# Side-chain swaps in a minibinder against orotidine 5'-phosphate decarboxylase

The target is orotidine 5'-phosphate decarboxylase from Methanococcoides burtonii.

Target sequence: MEKKNRLILALDVTDRENALRIANEVSDYVDSIKVGYPLVLGEGLSIVKELVEIAPVIADFKVADIPNTDRLICEHVFNAGAAGIITHGFTGRDSLDSCVKVANEFGTDVYVVTEMSHPGGVEFFRPVAEDIASMAVEAGASGVVAPATRPERVKDIRKIIGEELSIISPGVGAQGGSAADVIRAGADWVIVGRSIYNSDSPAEAAKKICDEMNC

Starting minibinder: MTWLAKAALELRREYGGEKSANLFLKFLRDRGFEEEAKIFAKAAAEVAASGAESDEEKSKLLAEKLAKYGGDRYAKIINLYRKFVNEMRRRRRR

Predicted complex (target, then binder):
Amino acid sequence: MEKKNRLILALDVTDRENALRIANEVSDYVDSIKVGYPLVLGEGLSIVKELVEIAPVIADFKVADIPNTDRLICEHVFNAGAAGIITHGFTGRDSLDSCVKVANEFGTDVYVVTEMSHPGGVEFFRPVAEDIASMAVEAGASGVVAPATRPERVKDIRKIIGEELSIISPGVGAQGGSAADVIRAGADWVIVGRSIYNSDSPAEAAKKICDEMNC
Amino acid sequence: MTWLAKAALELRREYGGEKSANLFLKFLRDRGFEEEAKIFAKAAAEVAASGAESDEEKSKLLAEKLAKYGGDRYAKIINLYRKFVNEMRRRRRR
């Protein structure tokens, strides 16, 4: 994924027309668009085929199954045109290896969740987040997900993964995270949702966030 | 214009049509993507033989040909082209 604006839109709207409109409005200000179950369950995976004509798409399905099931999920997602997929890491190395293998065959990216950004994300992930980060390096993942709501955790994860893997960080804005703080802590991209897609002007909201990070 | 057509136009303006196509073909072949290289080579050859007059028209036609010939591999070719474009942009900034 090209690091130009350092911004990923979390496009968690539920209808096709709104999704395409917002994607087109922000396309100059984002490096990719992240879609998840809110949109895909409503509109089907075919929405990814439309969105990739506008910007690179990351499918955030937090893939968390056994190896063969993970393989089947990744094949569907990458066949739809997604440039990347987000997986969990707690299902272990063999499940992650299945995702990375498919991504290599398609020329796409895998981002592994180390710790989630919401308050409950500290309950089970925190004791294992560093081990998941190390595993992502060893498995040859493209990057990891680390929380913008806790920039110190981003810094800790960066130390473990070095400079080769990317960090993408959710939780900016509505969850209280600061885009500038998390970039300074070592994230490569911030992920922003509601502050952009609920705005009266998604393009202006996206541009403002980009300016904040690049000043 | 689609992302693919915009990206192709950028590289065509920087390197010329023939060189940009050959650089991507090398990128694909070096990484073992032979079937994707065959599809891209066919599309690029047809653009070169076309009556298209402008870089913009040629870039749009390339995107159309790739969509037409790519079939099941179209998504994979787009994603590989994204990685290639990122690599070429990094080289220019060095």

Every structure and outcome here is a computed prediction, with no experimental measurement behind it.

1. The swaps are W to Y at position 3, K to L at 76 and K to N at 83. W3 shares a backbone hydrogen bond with target E53, K76 contacts target E105 and F106, and K83 forms a salt bridge with target D109. Predicted binding shows a large gain over the start, making this the running best. The binder shifts: Y3 holds target E53, L76 rests on target F106, and N83 hydrogen-bonds to the backbone of target G107. Binder F33, A75 and I78 also gain contacts, so a better overall fit may be the reason.

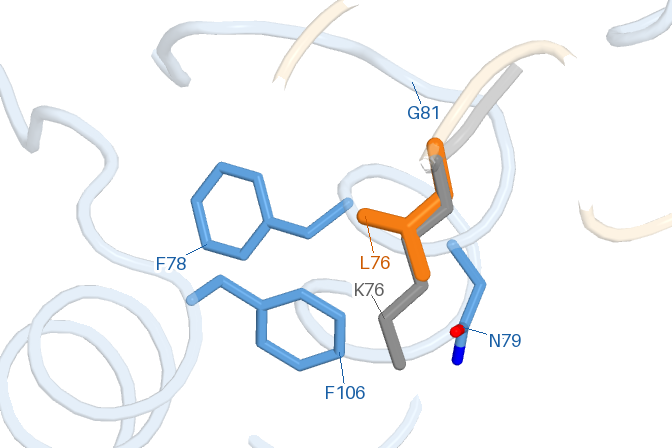
K to L at position 76 near target F78, N79 and F106, with the old binder laid onto the new pose (old side chain gray, new orange, target blue). These views use one predicted model apiece and draw its polar contacts as dashes; the text goes by what most predictions agree on, which may be fewer bonds.

2. Next come I to T at position 78 and N to H at 79. I78 lies against target V52 and E53, and binder N79 against target G81 and A83. Calculations indicate that the pair strongly disfavors complex formation. No reliable binding geometry emerges. Threonine may offer too little nonpolar surface, or histidine may fit poorly.

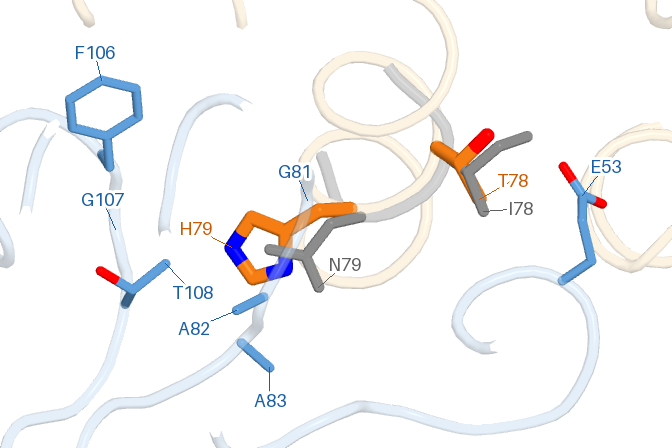
I to T at position 78 and N to H at 79, with target E53, G81, A83 and T108.

3. This step takes A to Q at position 75 and L to H at 76, where the old residues touch target K49 and F106 respectively. With both introduced, modelled binding is greatly weakened. The binder cannot be placed with confidence, perhaps because glutamine crowds a tight spot or histidine is too polar for the phenyl ring.

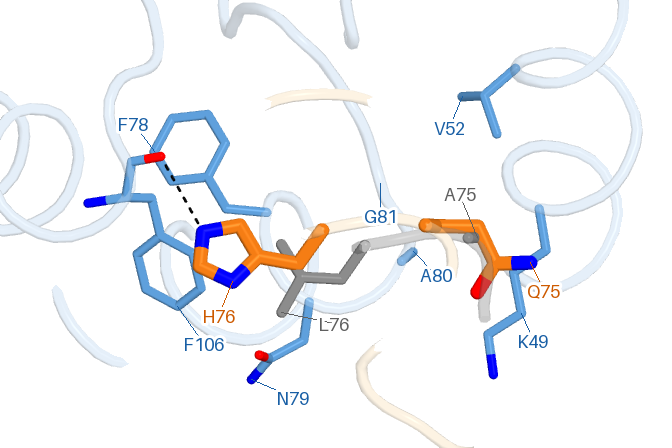
A to Q at position 75 and L to H at 76, with target K49, V52, F78 and F106.

4. The swaps are Y to H at position 3, L to Y at 76 and R to E at 89. Y3 holds target E53, L76 meets target F106, and R89 sits near the similarly charged target K4. The predicted verdict is a large loss. There is no dependable pose to explain it, and any relief of charge repulsion at 89 is evidently not enough.

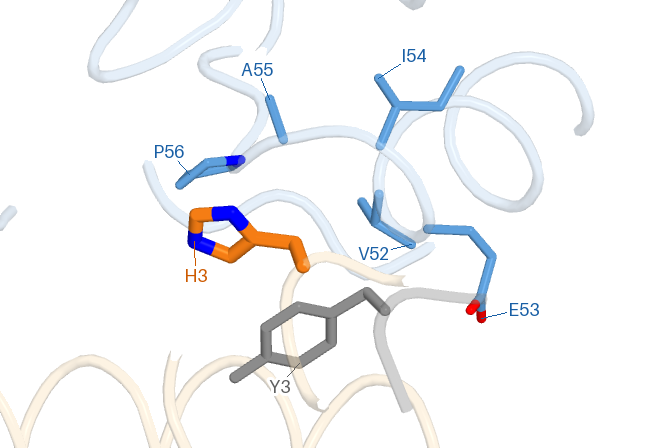
Y to H at position 3, with target V52 through P56.

5. Here L goes to K at position 76 and N to L at 79. L76 touches target F106, and binder N79 touches target G81 and A83. The computed result is a slight gain in binding, and both swaps are kept. K76 stays on target F106 and hydrogen-bonds to target N79, while L79 spreads over target G81, A82, A83 and T108. Leucine plausibly suits this patch of small residues better than a polar amide does.

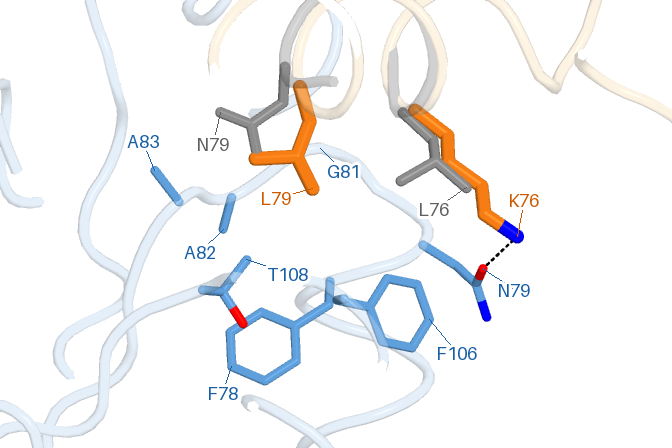
L to K at position 76 and N to L at 79, with target N79, G81, A83, F106 and T108.

6. This step combines S to A at position 59, K to V at 76 and N to E at 86. S59 has no lasting target contact, K76 meets target N79 and F106, and N86 grazes target E2. Calculations indicate a roughly neutral effect, so the running best stands. V76 touches target N79 but not F106, and E86 puts a negative charge beside target E2. Both look unhelpful, though a backbone hydrogen bond gained between Y3 and target E53 may compensate.

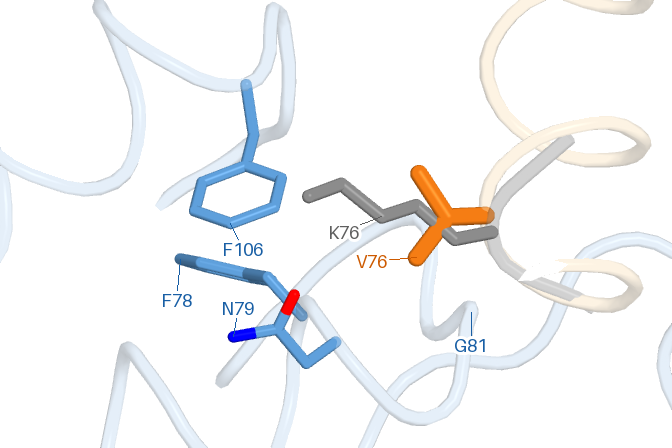
K to V at position 76, with target F78, N79 and F106.

7. Next are T to V at position 2, Y to V at 74 and A to D at 75. T2 touches target E53, Y74 hydrogen-bonds to it, and A75 sits against target K49. With these introduced, predicted binding is much weaker. No trustworthy pose remains. Valine cannot replace the tyrosine hydroxyl, and aspartate may be costly to bury even beside a lysine.

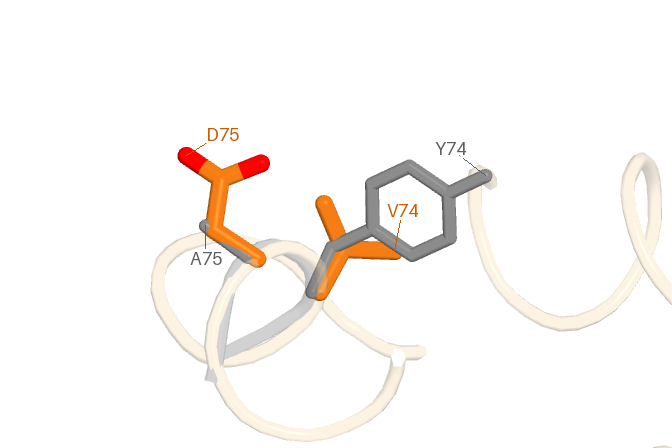
Y to V at position 74 and A to D at 75, with the old binder laid onto the new pose and no target residue near enough to draw.

8. The swaps are R to L at positions 82 and 89. R82 hydrogen-bonds to the backbone of target V52 and lies along target P56, while R89 here pairs with target E2. The computed verdict is a large loss. Neither leucine keeps a stable contact, and Y74 loses its bond to target E53. Leucine probably lacks the reach and hydrogen-bond donors needed at one or both sites.

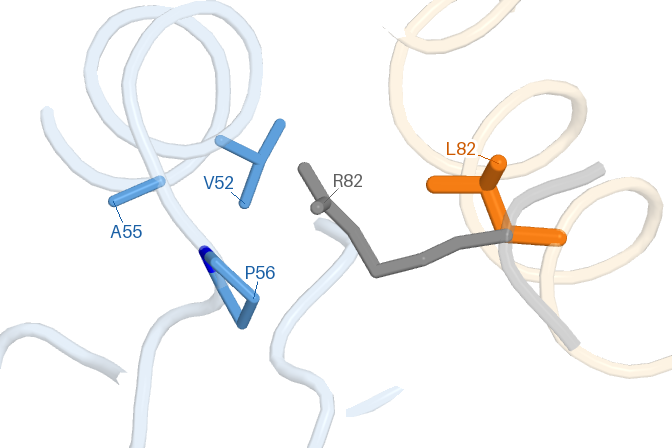
R to L at position 82, with target V52, A55 and P56.

9. This step takes A to L at position 75, L to V at 79 and R to V at 82. On the target, the old residues meet K49, the patch around A83, and V52 and P56 respectively. Predicted binding falls far below the running best. The binder's placement is uncertain, and extra bulk at 75 or shorter, helix-unfriendly valines could each be responsible.

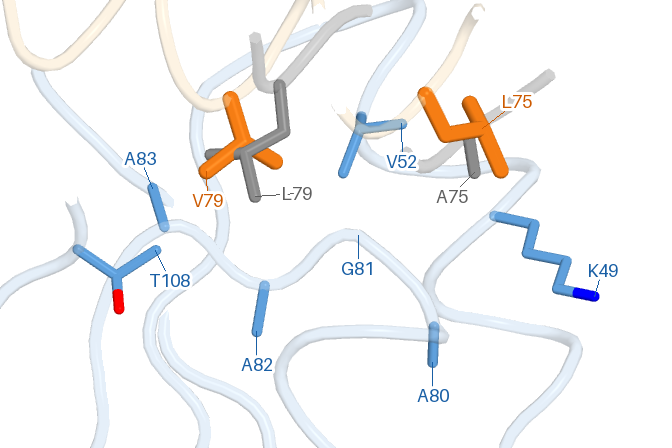
A to L at position 75 and L to V at 79, with target K49, V52, G81, A83 and T108.

10. Now L goes to M at position 79, R to I at 82 and N to K at 83. L79 covers the patch around target A83, R82 holds target V52 and P56, and N83 bonds to the backbone of target F106 and G107. Calculations indicate that the set strongly disfavors complex formation. K83 gains a salt bridge with target D109, but M79 loses target A82 and I82 only brushes target P56. Losing R82 is a likely cause, shared with steps 8 and 9, though never isolated.

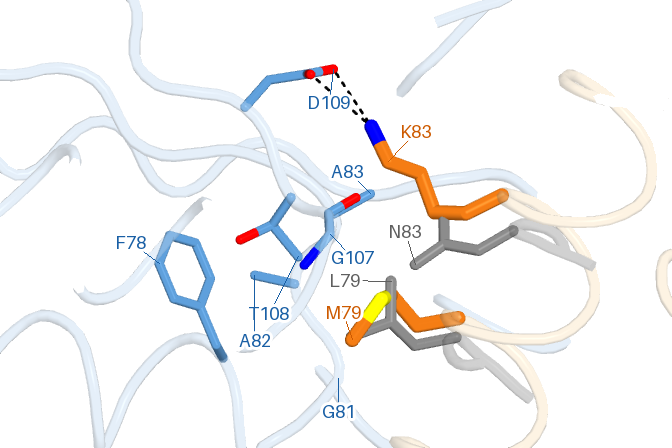
L to M at position 79 and N to K at 83, with target G81, A83, G107, T108 and D109.

11. The swaps are T to N at position 2, A to E at 75 and N to T at 83. The old residues meet target E53, K49 and the F106 and G107 backbone respectively. Once the swaps are in, expected binding is greatly weakened. No convincing pose is found. Glutamate may crowd position 75, or threonine may be too short to reach the target backbone.

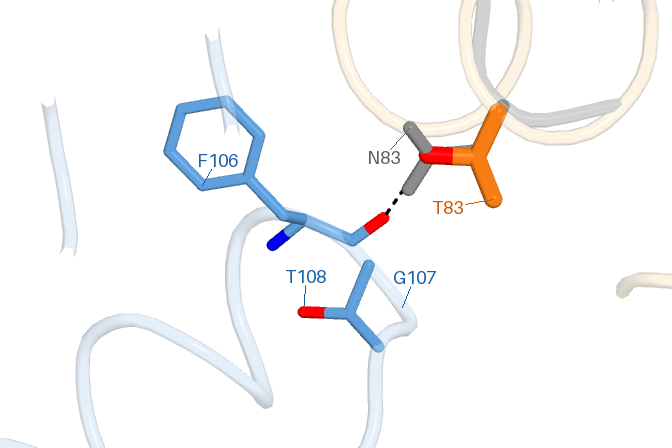
N to T at position 83 near target F106, G107 and T108, with the old binder laid onto the new pose.

12. This step pairs L to A at position 66 with K to L at 76. L66 has no regular target contact, while K76 bonds to target N79 and touches target F106. The predicted verdict is a large gain, giving a new running best. L76 rests on target F106, A66 stays off the interface, and Y3 gains a backbone hydrogen bond to target E53. Leucine is probably the better partner for an aromatic ring, although an indirect effect of A66 cannot be excluded.

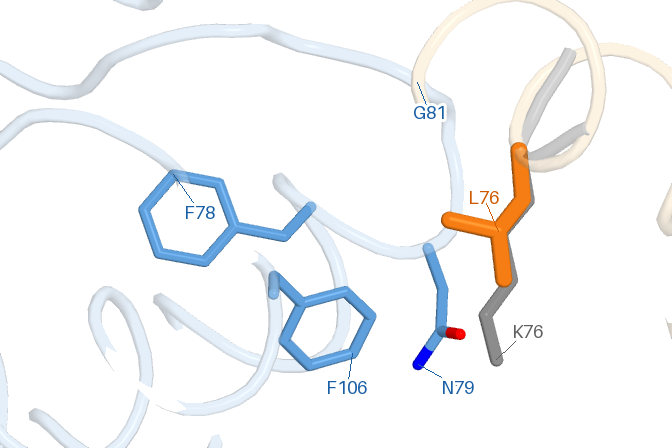
K to L at position 76, with target F78, N79 and F106.

13. Next come N to K at position 86 and R to A at 90. N86 touches target E2, and R90 has no consistent target partner. The modelled result is parity in binding, and neither swap is kept. K86 just grazes target M1 and A90 makes no lasting contact, suggesting that these edge positions contribute little.

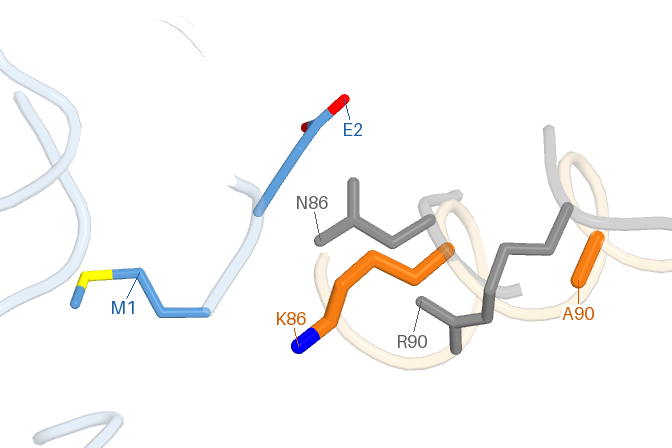
N to K at position 86 and R to A at 90, with target M1 and E2.

14. The swaps are I to M at position 78, N to H at 86 and R to E at 89. I78 contacts target V52 and E53, N86 touches target E2, and R89 lies near target K4. Calculations indicate that the set disfavors complex formation. H86 hydrogen-bonds to target E2, but E89 brings a like charge near it. M78 loses target V52, and Y3 and Y74 lose their bonds to target E53, so poorer packing and repulsion may both contribute.

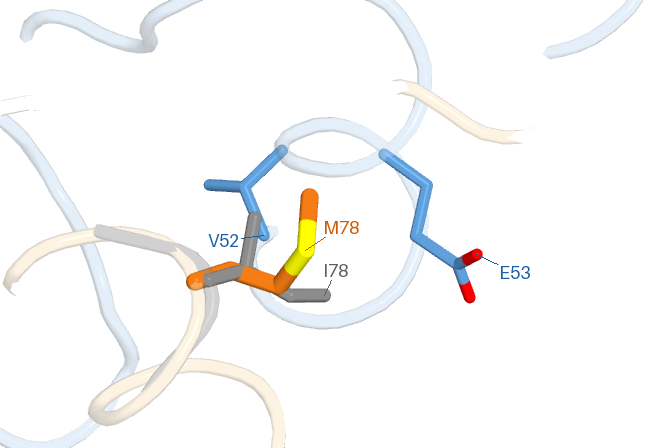
I to M at position 78, with target V52 and E53.

15. Here R goes to H at position 31, D to N at 72 and L to Q at 79. R31 makes no stable target contact, D72 skims target K49, and L79 covers target G81, A82, A83 and T108. With these introduced, predicted binding is much weaker. N72 gains a backbone hydrogen bond to target K49, but Q79 loses target A82 and T108. Reduced nonpolar cover of that patch is the likeliest reason.

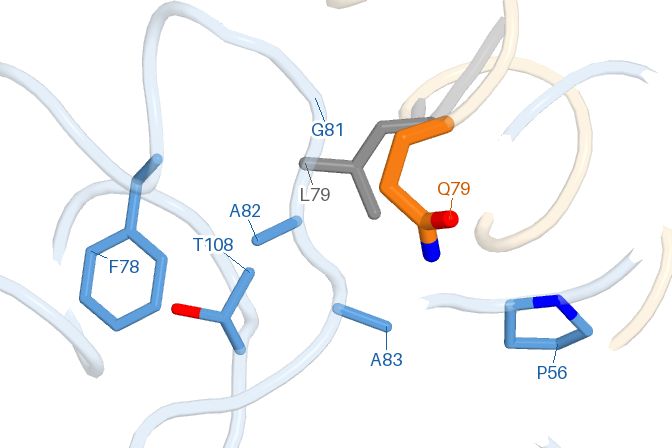
L to Q at position 79, with target G81, A82, A83 and T108.

16. This step takes F to L at position 33 and L to H at 76, where both old residues lean on target F106. The computed verdict is a large loss. L33 only brushes target E105, while H76 keeps target F106 and bonds to its backbone. Binder Y74 and L79 also lose contacts. The new hydrogen bond seemingly cannot replace hydrophobic packing around the ring.

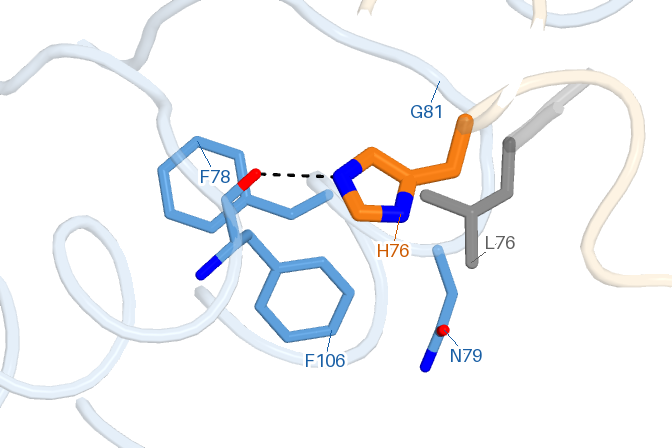
L to H at position 76, with target F78, N79 and F106.

The best design overall comes from step 12 and is predicted to bind far better than the start, with a confidently modelled interface. It carries W to Y at position 3, L to A at 66, K to L at 76, N to L at 79 and K to N at 83.

Final sequence: MTYLAKAALELRREYGGEKSANLFLKFLRDRGFEEEAKIFAKAAAEVAASGAESDEEKSKLLAEKAAKYGGDRYALIILLYRNFVNEMRRRRRR

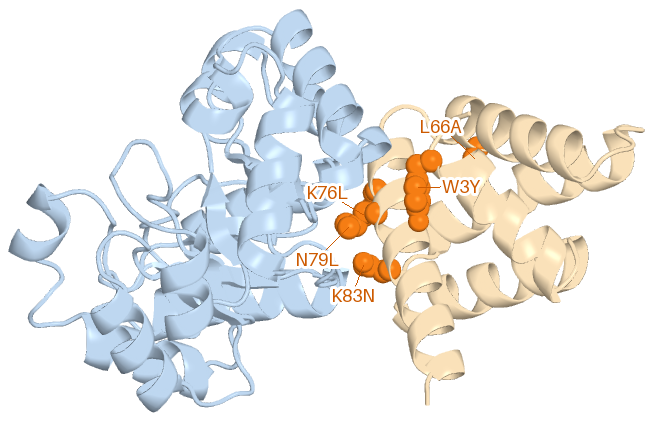
The whole final complex, with the target pale blue, the binder pale orange and side chains that differ from the start as orange spheres.

Because the swaps come in groups, preferences at single positions are inferences. The predictions favor a nonpolar face on the binder's fifth helix: a small alanine at 75 against target K49, leucine at 76 joining binder F33 on target F106, isoleucine at 78 on target V52 and E53, and leucine at 79 over target G81, A82, A83 and T108. Around it they favor hydrogen bonds, with tyrosines at 3 and 74 engaging target E53, arginine at 82 reaching the backbone of target V52, and asparagine at 83 reaching that of target G107. Binder positions 86 and 90 appear tolerant. The predictions argue against larger residues at 75, histidine or tyrosine at 76, polar residues at 78 or 79, aliphatic replacements for R82, and glutamate at 89.